Student: The target is the transcription antitermination protein NusB from Acinetobacter baylyi: MSQTLQAAYAAKRKARRFAVQGIYEWQMSRNPVHEIEARTRVENAMHKVDLGYYHELLTQVVAQHETLDTLLVPVLDRELNALDGVELATLRLGAYELRDHLEIPYRVVLDEAIELAKHFGGADSHKYINGVLDRLASRLREAEKQQAN

The starting nanobody, numbered sequentially, is: QVQLQQSGGGLVQAGGSLRLSCAASGRTSRIGVVGWFRQAPGKEREFVGGIIKSSGSTTYADSVRGRFTISRDDAKATVYLQMNSLKPEDTAVYYCATTFNERISSEPDGYLIWGQGTQVTVSS

The predicted pose of the binder on its target:
Amino acid sequence: MSQTLQAAYAAKRKARRFAVQGIYEWQMSRNPVHEIEARTRVENAMHKVDLGYYHELLTQVVAQHETLDTLLVPVLDRELNALDGVELATLRLGAYELRDHLEIPYRVVLDEAIELAKHFGGADSHKYINGVLDRLASRLREAEKQQAN
Amino acid sequence: QVQLQQSGGGLVQAGGSLRLSCAASGRTSRIGVVGWFRQAPGKEREFVGGIIKSSGSTTYADSVRGRFTISRDDAKATVYLQMNSLKPEDTAVYYCATTFNERISSEPDGYLIWGQGTQVTVSS
């Protein structure tokens, strides 16, 4: 992989991390998303972050959280309100990417969600998140998933 | 949910000492790591050090190694930053932060929950 492609992947990975951080804050505080974003941009080094993708993820996941939740509920093993806050934020982001970013291969969406879970969550969060998103991918990415096998 | 409340800052002369406190409340058993960061005006947040809550293992930035010590009091769900041999360049707002994994990150994007910050001012 070229240095340019590696930098682009790294910049999007950082965007996902800040987005999950912001989604989590919104879930806990209900502070306005524009205020969360403004503070994050001032308080952190953002020059290696894909700012456009960060903005998109934060704003769209929050704005569309109810429809994303309707995608998640059929593939969860528990009630939505029983999910850990970091798991919920990560699942919402992953569901968004599976639905709205068909240019991202489903395995990449899952791998990045696992990375977010390992980055923020407890010891087994990544296993749970992988299972949920893999089941969701069977519904949203059926053709792609069959060809990958 | 986890909340962090900071205390212990203030004004001190160069060569002096301060101890900062980071008290956790809520579902504190879920805390995996506590990190300390600092931010001088107009600068980015800078890693100071961190502690893994389960093992007590610590890591420090080179700029503070040997002068700062992180410790914990599990009964009070509190982590401390003991700052000795303070220099004027240690002047900053200090933040504690936490996440649920057990890996100390030197990057702010590794932490979900942040304390409100406390000012430390070191005069010459």

Tutor: All structures and binding effects here are inferred by computation, not observed.

Student: The first mutant has F100→G and I113→L, in the binder's CDR3. F100 packs against target V86 and G121 and makes a backbone hydrogen bond with target F120, while I113 rests on target Y24. Is affinity intact?

Tutor: Yes, predicted affinity is about the same. G100 keeps the backbone bond without the packing, and L113 still meets Y24. Binder P108 and D109 also lose some contacts, so the contacts don't explain the tie. The starting design remains our reference.

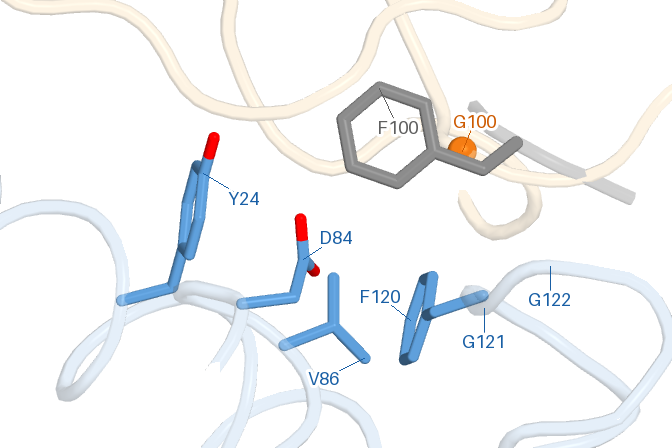
F100→G near target V86, F120 and G121, with the old side chain gray, the new one orange and target residues blue. Only one of the repeated predictions is pictured each time, with dashes for its possible hydrogen bonds; the text goes by what most predictions agree on, which may be fewer bonds.

Student: Binder T99 hydrogen-bonds to the backbone of target F120. T99→P: keep or toss?

Tutor: Toss; predicted binding worsens, and no reliable pose emerges. Proline cannot donate that hydrogen bond and may also distort the loop.

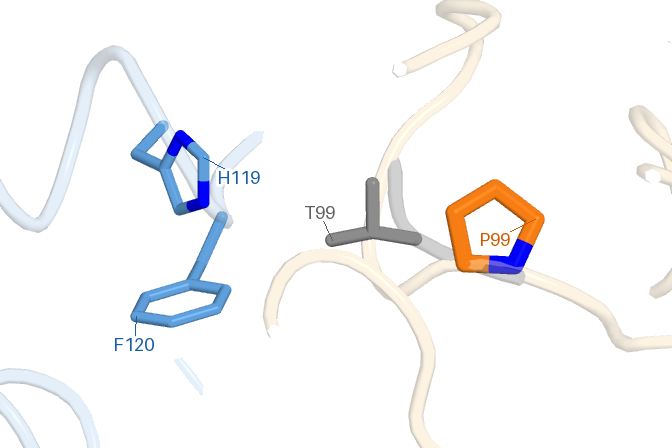
T99→P beside target H119 and F120.

Student: True or false: T99→H with F100→A, changing both residues that bond to target F120, favors binding.

Tutor: False; it is predicted to disfavor binding, with no dependable pose. Histidine may crowd the site and alanine gives up the ring, but their effects can't be separated.

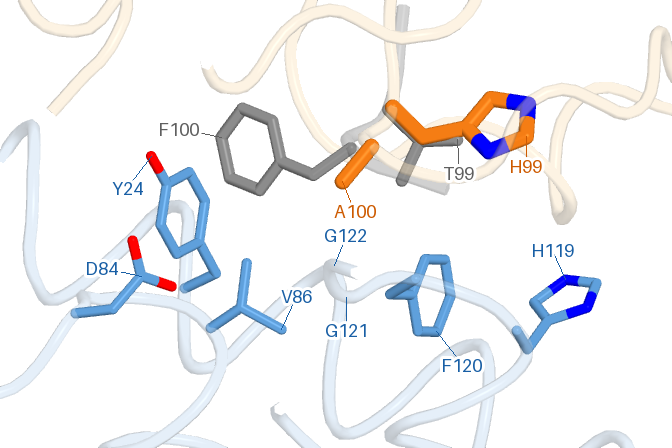
T99→H and F100→A near target V86, H119, F120 and G121.

Student: Binder D109 forms salt bridges with target K14 and R17, packs against R17 and F18, and bonds through its backbone to H119. I claim D109→E binds better. Agree?

Tutor: Disagree; it is predicted to bind worse, and its placement is uncertain. The charge survives, so the extra length may put the carboxylate out of position.

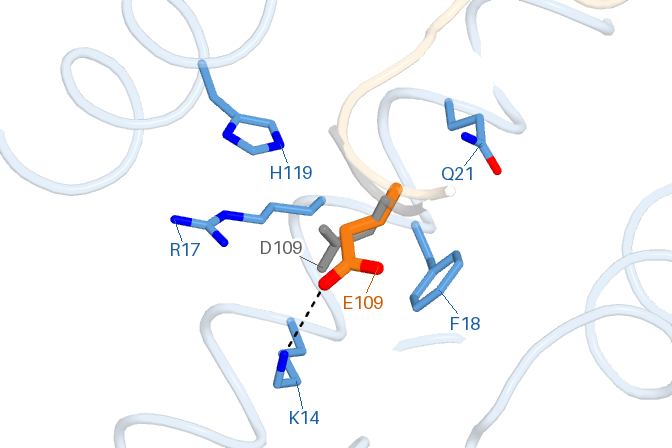
D109→E near target K14, R17, F18 and H119.

Student: Back to T99 and its bond to the target's F120 backbone. Does T99→N make a better or worse binder?

Tutor: A better one, as modelled. N99 bonds to the backbone of target H119 and packs against F120. Its small amide may fit this spot better, even though binder N101 loses a bond to target K118 and binder G110 one to H119. This becomes the reference.

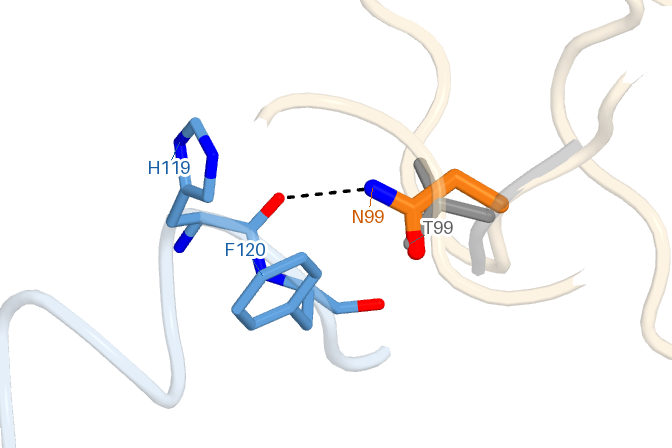
T99→N beside target H119 and F120.

Student: With D109→Y replacing the partner of target K14 and R17, is binding tightened or loosened?

Tutor: Greatly loosened, by the look of the prediction, which gives no trustworthy pose. A bulky neutral ring cannot supply those salt bridges, which probably matters.

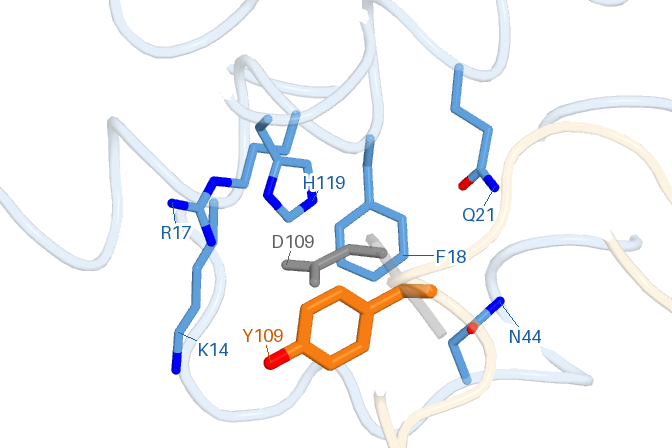
D109→Y near target K14, R17, F18 and N44.

Student: Binder Y111 hydrogen-bonds to target Q21 through its backbone. Does Y111→R preserve affinity?

Tutor: No, predicted affinity drops sharply and the pose is unresolved. Arginine could make the same backbone bond, so that contact doesn't explain it. Perhaps the ring supports the loop's shape.

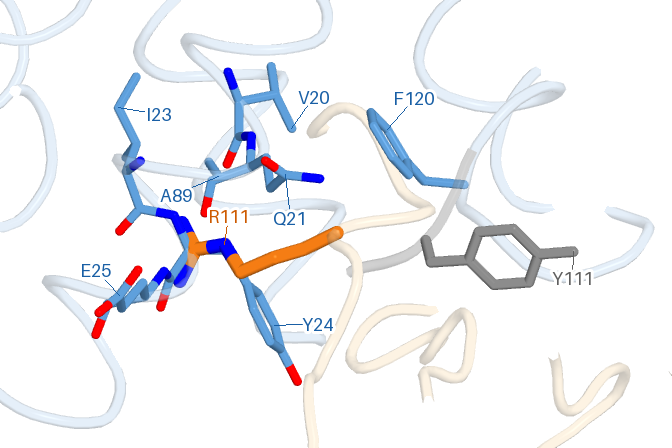
Y111→R, laid onto the earlier design's pose, near target V20, Q21 and Y24.

Student: D109→A shortens the residue that pairs with target K14 and R17. Keep or toss?

Tutor: Toss; computed binding is far worse, with no convincing pose. Since small and large neutral residues both suffer, the missing charge is a likelier cause than bulk alone.

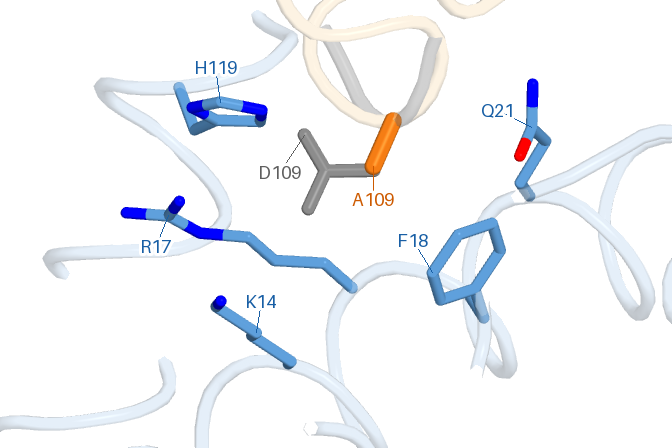
D109→A near target K14, R17 and F18.

Student: True or false: D109→Y plus I113→V, altering the salt bridges and the packing on target Y24, favors binding.

Tutor: False; predicted binding is much weaker, without a settled pose. D109→Y alone does similar damage, so we learn little about valine.

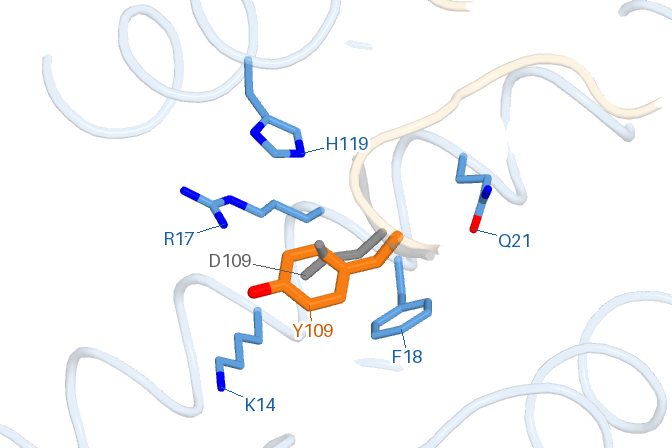
D109→Y near target K14, R17, F18 and H119.

Student: Binder P108 makes a backbone bond to target Q21, and binder L112 packs against target Y24, V86 and F120. My claim is that P108→T with L112→M binds better.

Tutor: Agreed, far better in the prediction. T108 keeps the Q21 bond and adds one to target N44, while M112 keeps leucine's partners and also reaches Q21. The new hydroxyl or the flexible methionine could be responsible. Both carry forward into the reference.

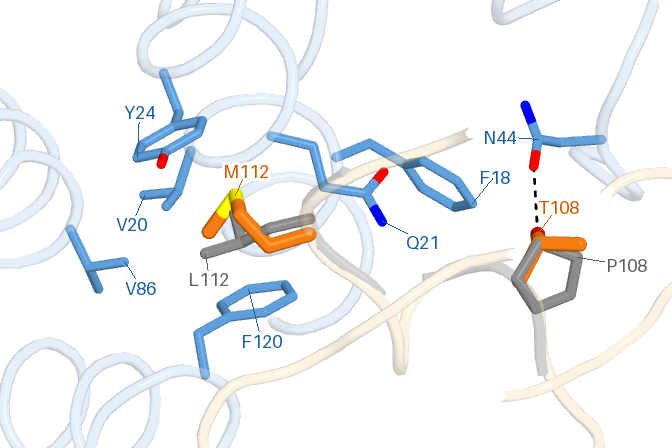
P108→T and L112→M near target Q21, Y24, N44, V86 and F120.

Student: Next come F100→W, at the ring against target V86 and G121, and T108→I, at the residue bonding to target Q21 and N44. Better or worse?

Tutor: Much worse, as computed. W100 keeps phenylalanine's contacts. I108 packs against target F18 and N44 but loses both hydrogen bonds, and binder E44 loses touch with target N44. I suspect the lost bonds, though tryptophan's bulk could contribute.

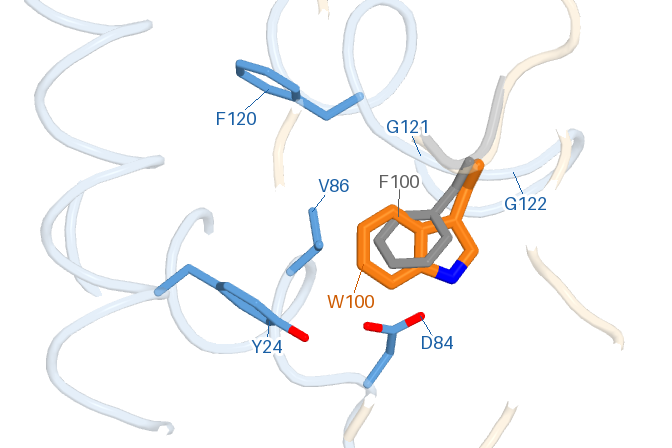
F100→W near target Y24, V86, F120 and G121.

Student: Binder M112 touches target Q21, Y24, V86 and F120. Does reverting it, M112→L, tighten or loosen binding?

Tutor: Seemingly neither, in the model. Leucine touches the same residues, so either hydrophobic side chain appears to suit, and P108→T probably supplied most of the earlier gain. The reference keeps M112.

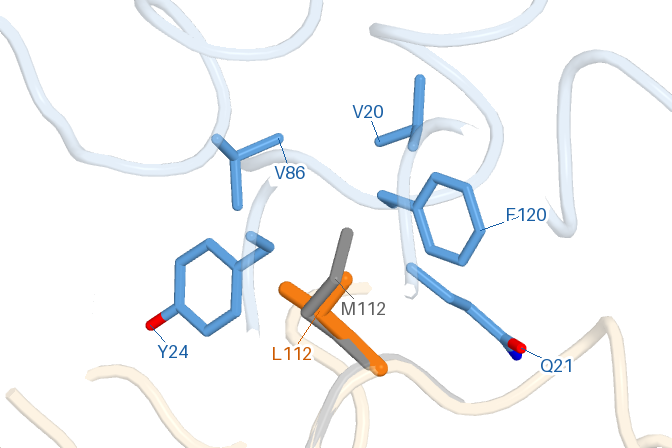
M112→L among target V20, Q21, Y24, V86 and F120.

Student: Binder N99 contacts target H119 and F120, and binder I113 lies against target Y24. Does affinity survive N99→F with I113→T?

Tutor: No, it is expected to fall steeply, and no credible pose appears. Phenylalanine cannot make asparagine's hydrogen bond, and threonine offers Y24 less hydrophobic surface. Either could be the cause.

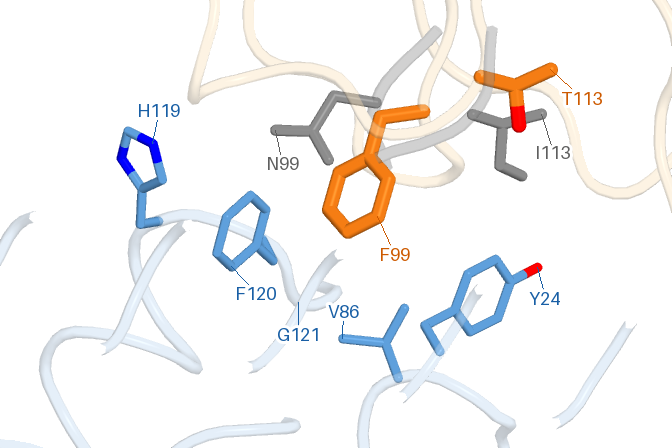
N99→F and I113→T near target Y24, H119 and F120.

Student: F100→Y adds a hydroxyl to the ring against target V86 and G121. Keep or toss?

Tutor: Keep; predicted binding improves. Y100 retains that packing and the F120 backbone bond, and now touches and hydrogen-bonds to target D84, the likely source of the gain. Binder R30 also packs against D84 and binder E44 against target E43, although binder R45 comes near the like-charged target R39. This is the new reference.

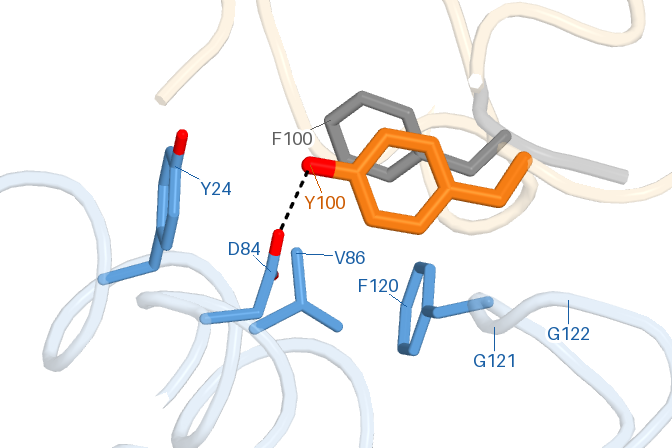
F100→Y near target D84, V86, F120 and G121.

Student: Binder I104, in CDR3, has no lasting target contact. True or false: I104→V favors binding.

Tutor: False; predicted binding is essentially unaffected. Valine makes no lasting contact either, so the lost methyl group probably matters little. I104 stays.

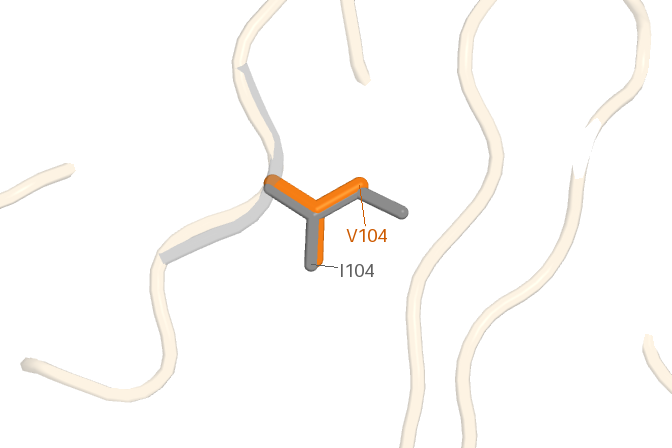
I104→V, with no target residue close enough to draw.

Student: Binder K53, in CDR2, also lacks a stable target contact. I claim K53→R binds better.

Tutor: I disagree; the two are predicted to be about equal. Arginine keeps the charge and likewise finds no steady partner, so K53 stays.

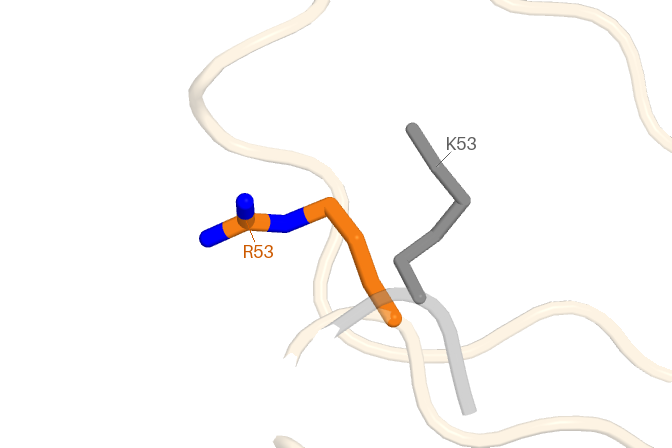
K53→R, with no target residue near enough to show.

Student: Which design is best overall?

Tutor: The one carrying T99→N, F100→Y, P108→T and L112→M. It has a confidently modelled interface and is predicted to bind far better than the start: QVQLQQSGGGLVQAGGSLRLSCAASGRTSRIGVVGWFRQAPGKEREFVGGIIKSSGSTTYADSVRGRFTISRDDAKATVYLQMNSLKPEDTAVYYCATNYNERISSETDGYMIWGQGTQVTVSS

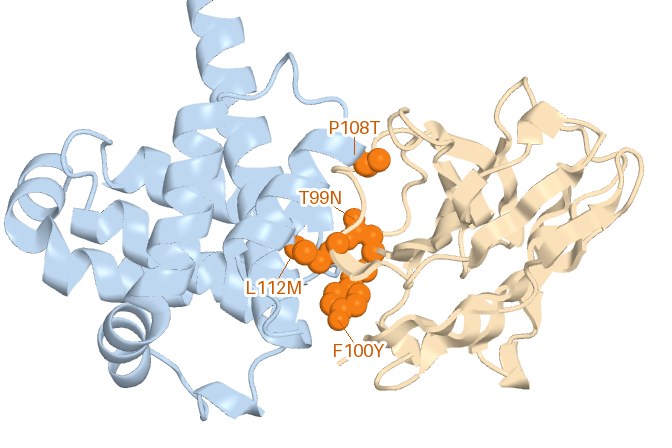
The final complex, with the target pale blue, the binder pale orange and the changed side chains as orange spheres.

Student: So what does this target want from a binder?

Tutor: The predictions favor a CDR3 that combines well-placed polar groups with hydrophobic packing. They prefer aspartate at binder 109 for target K14 and R17, asparagine at 99 for the H119 backbone, tyrosine at 100 for D84 and V86, and threonine at 108 for N44. Methionine or leucine at 112 covers target Y24, V86 and F120, with isoleucine at 113 also against Y24. Outside CDR3, binder R30 and R45 form salt bridges with target D84 and E43, though neither is varied here.

The predictions argue against lengthening or neutralizing D109, proline at 99 and arginine in place of Y111. Bulky rings at 99, tryptophan at 100, isoleucine at 108 and threonine at 113 are suspect, but appear only in paired mutations. Conservative changes at 53 and 104 offer no predicted gain.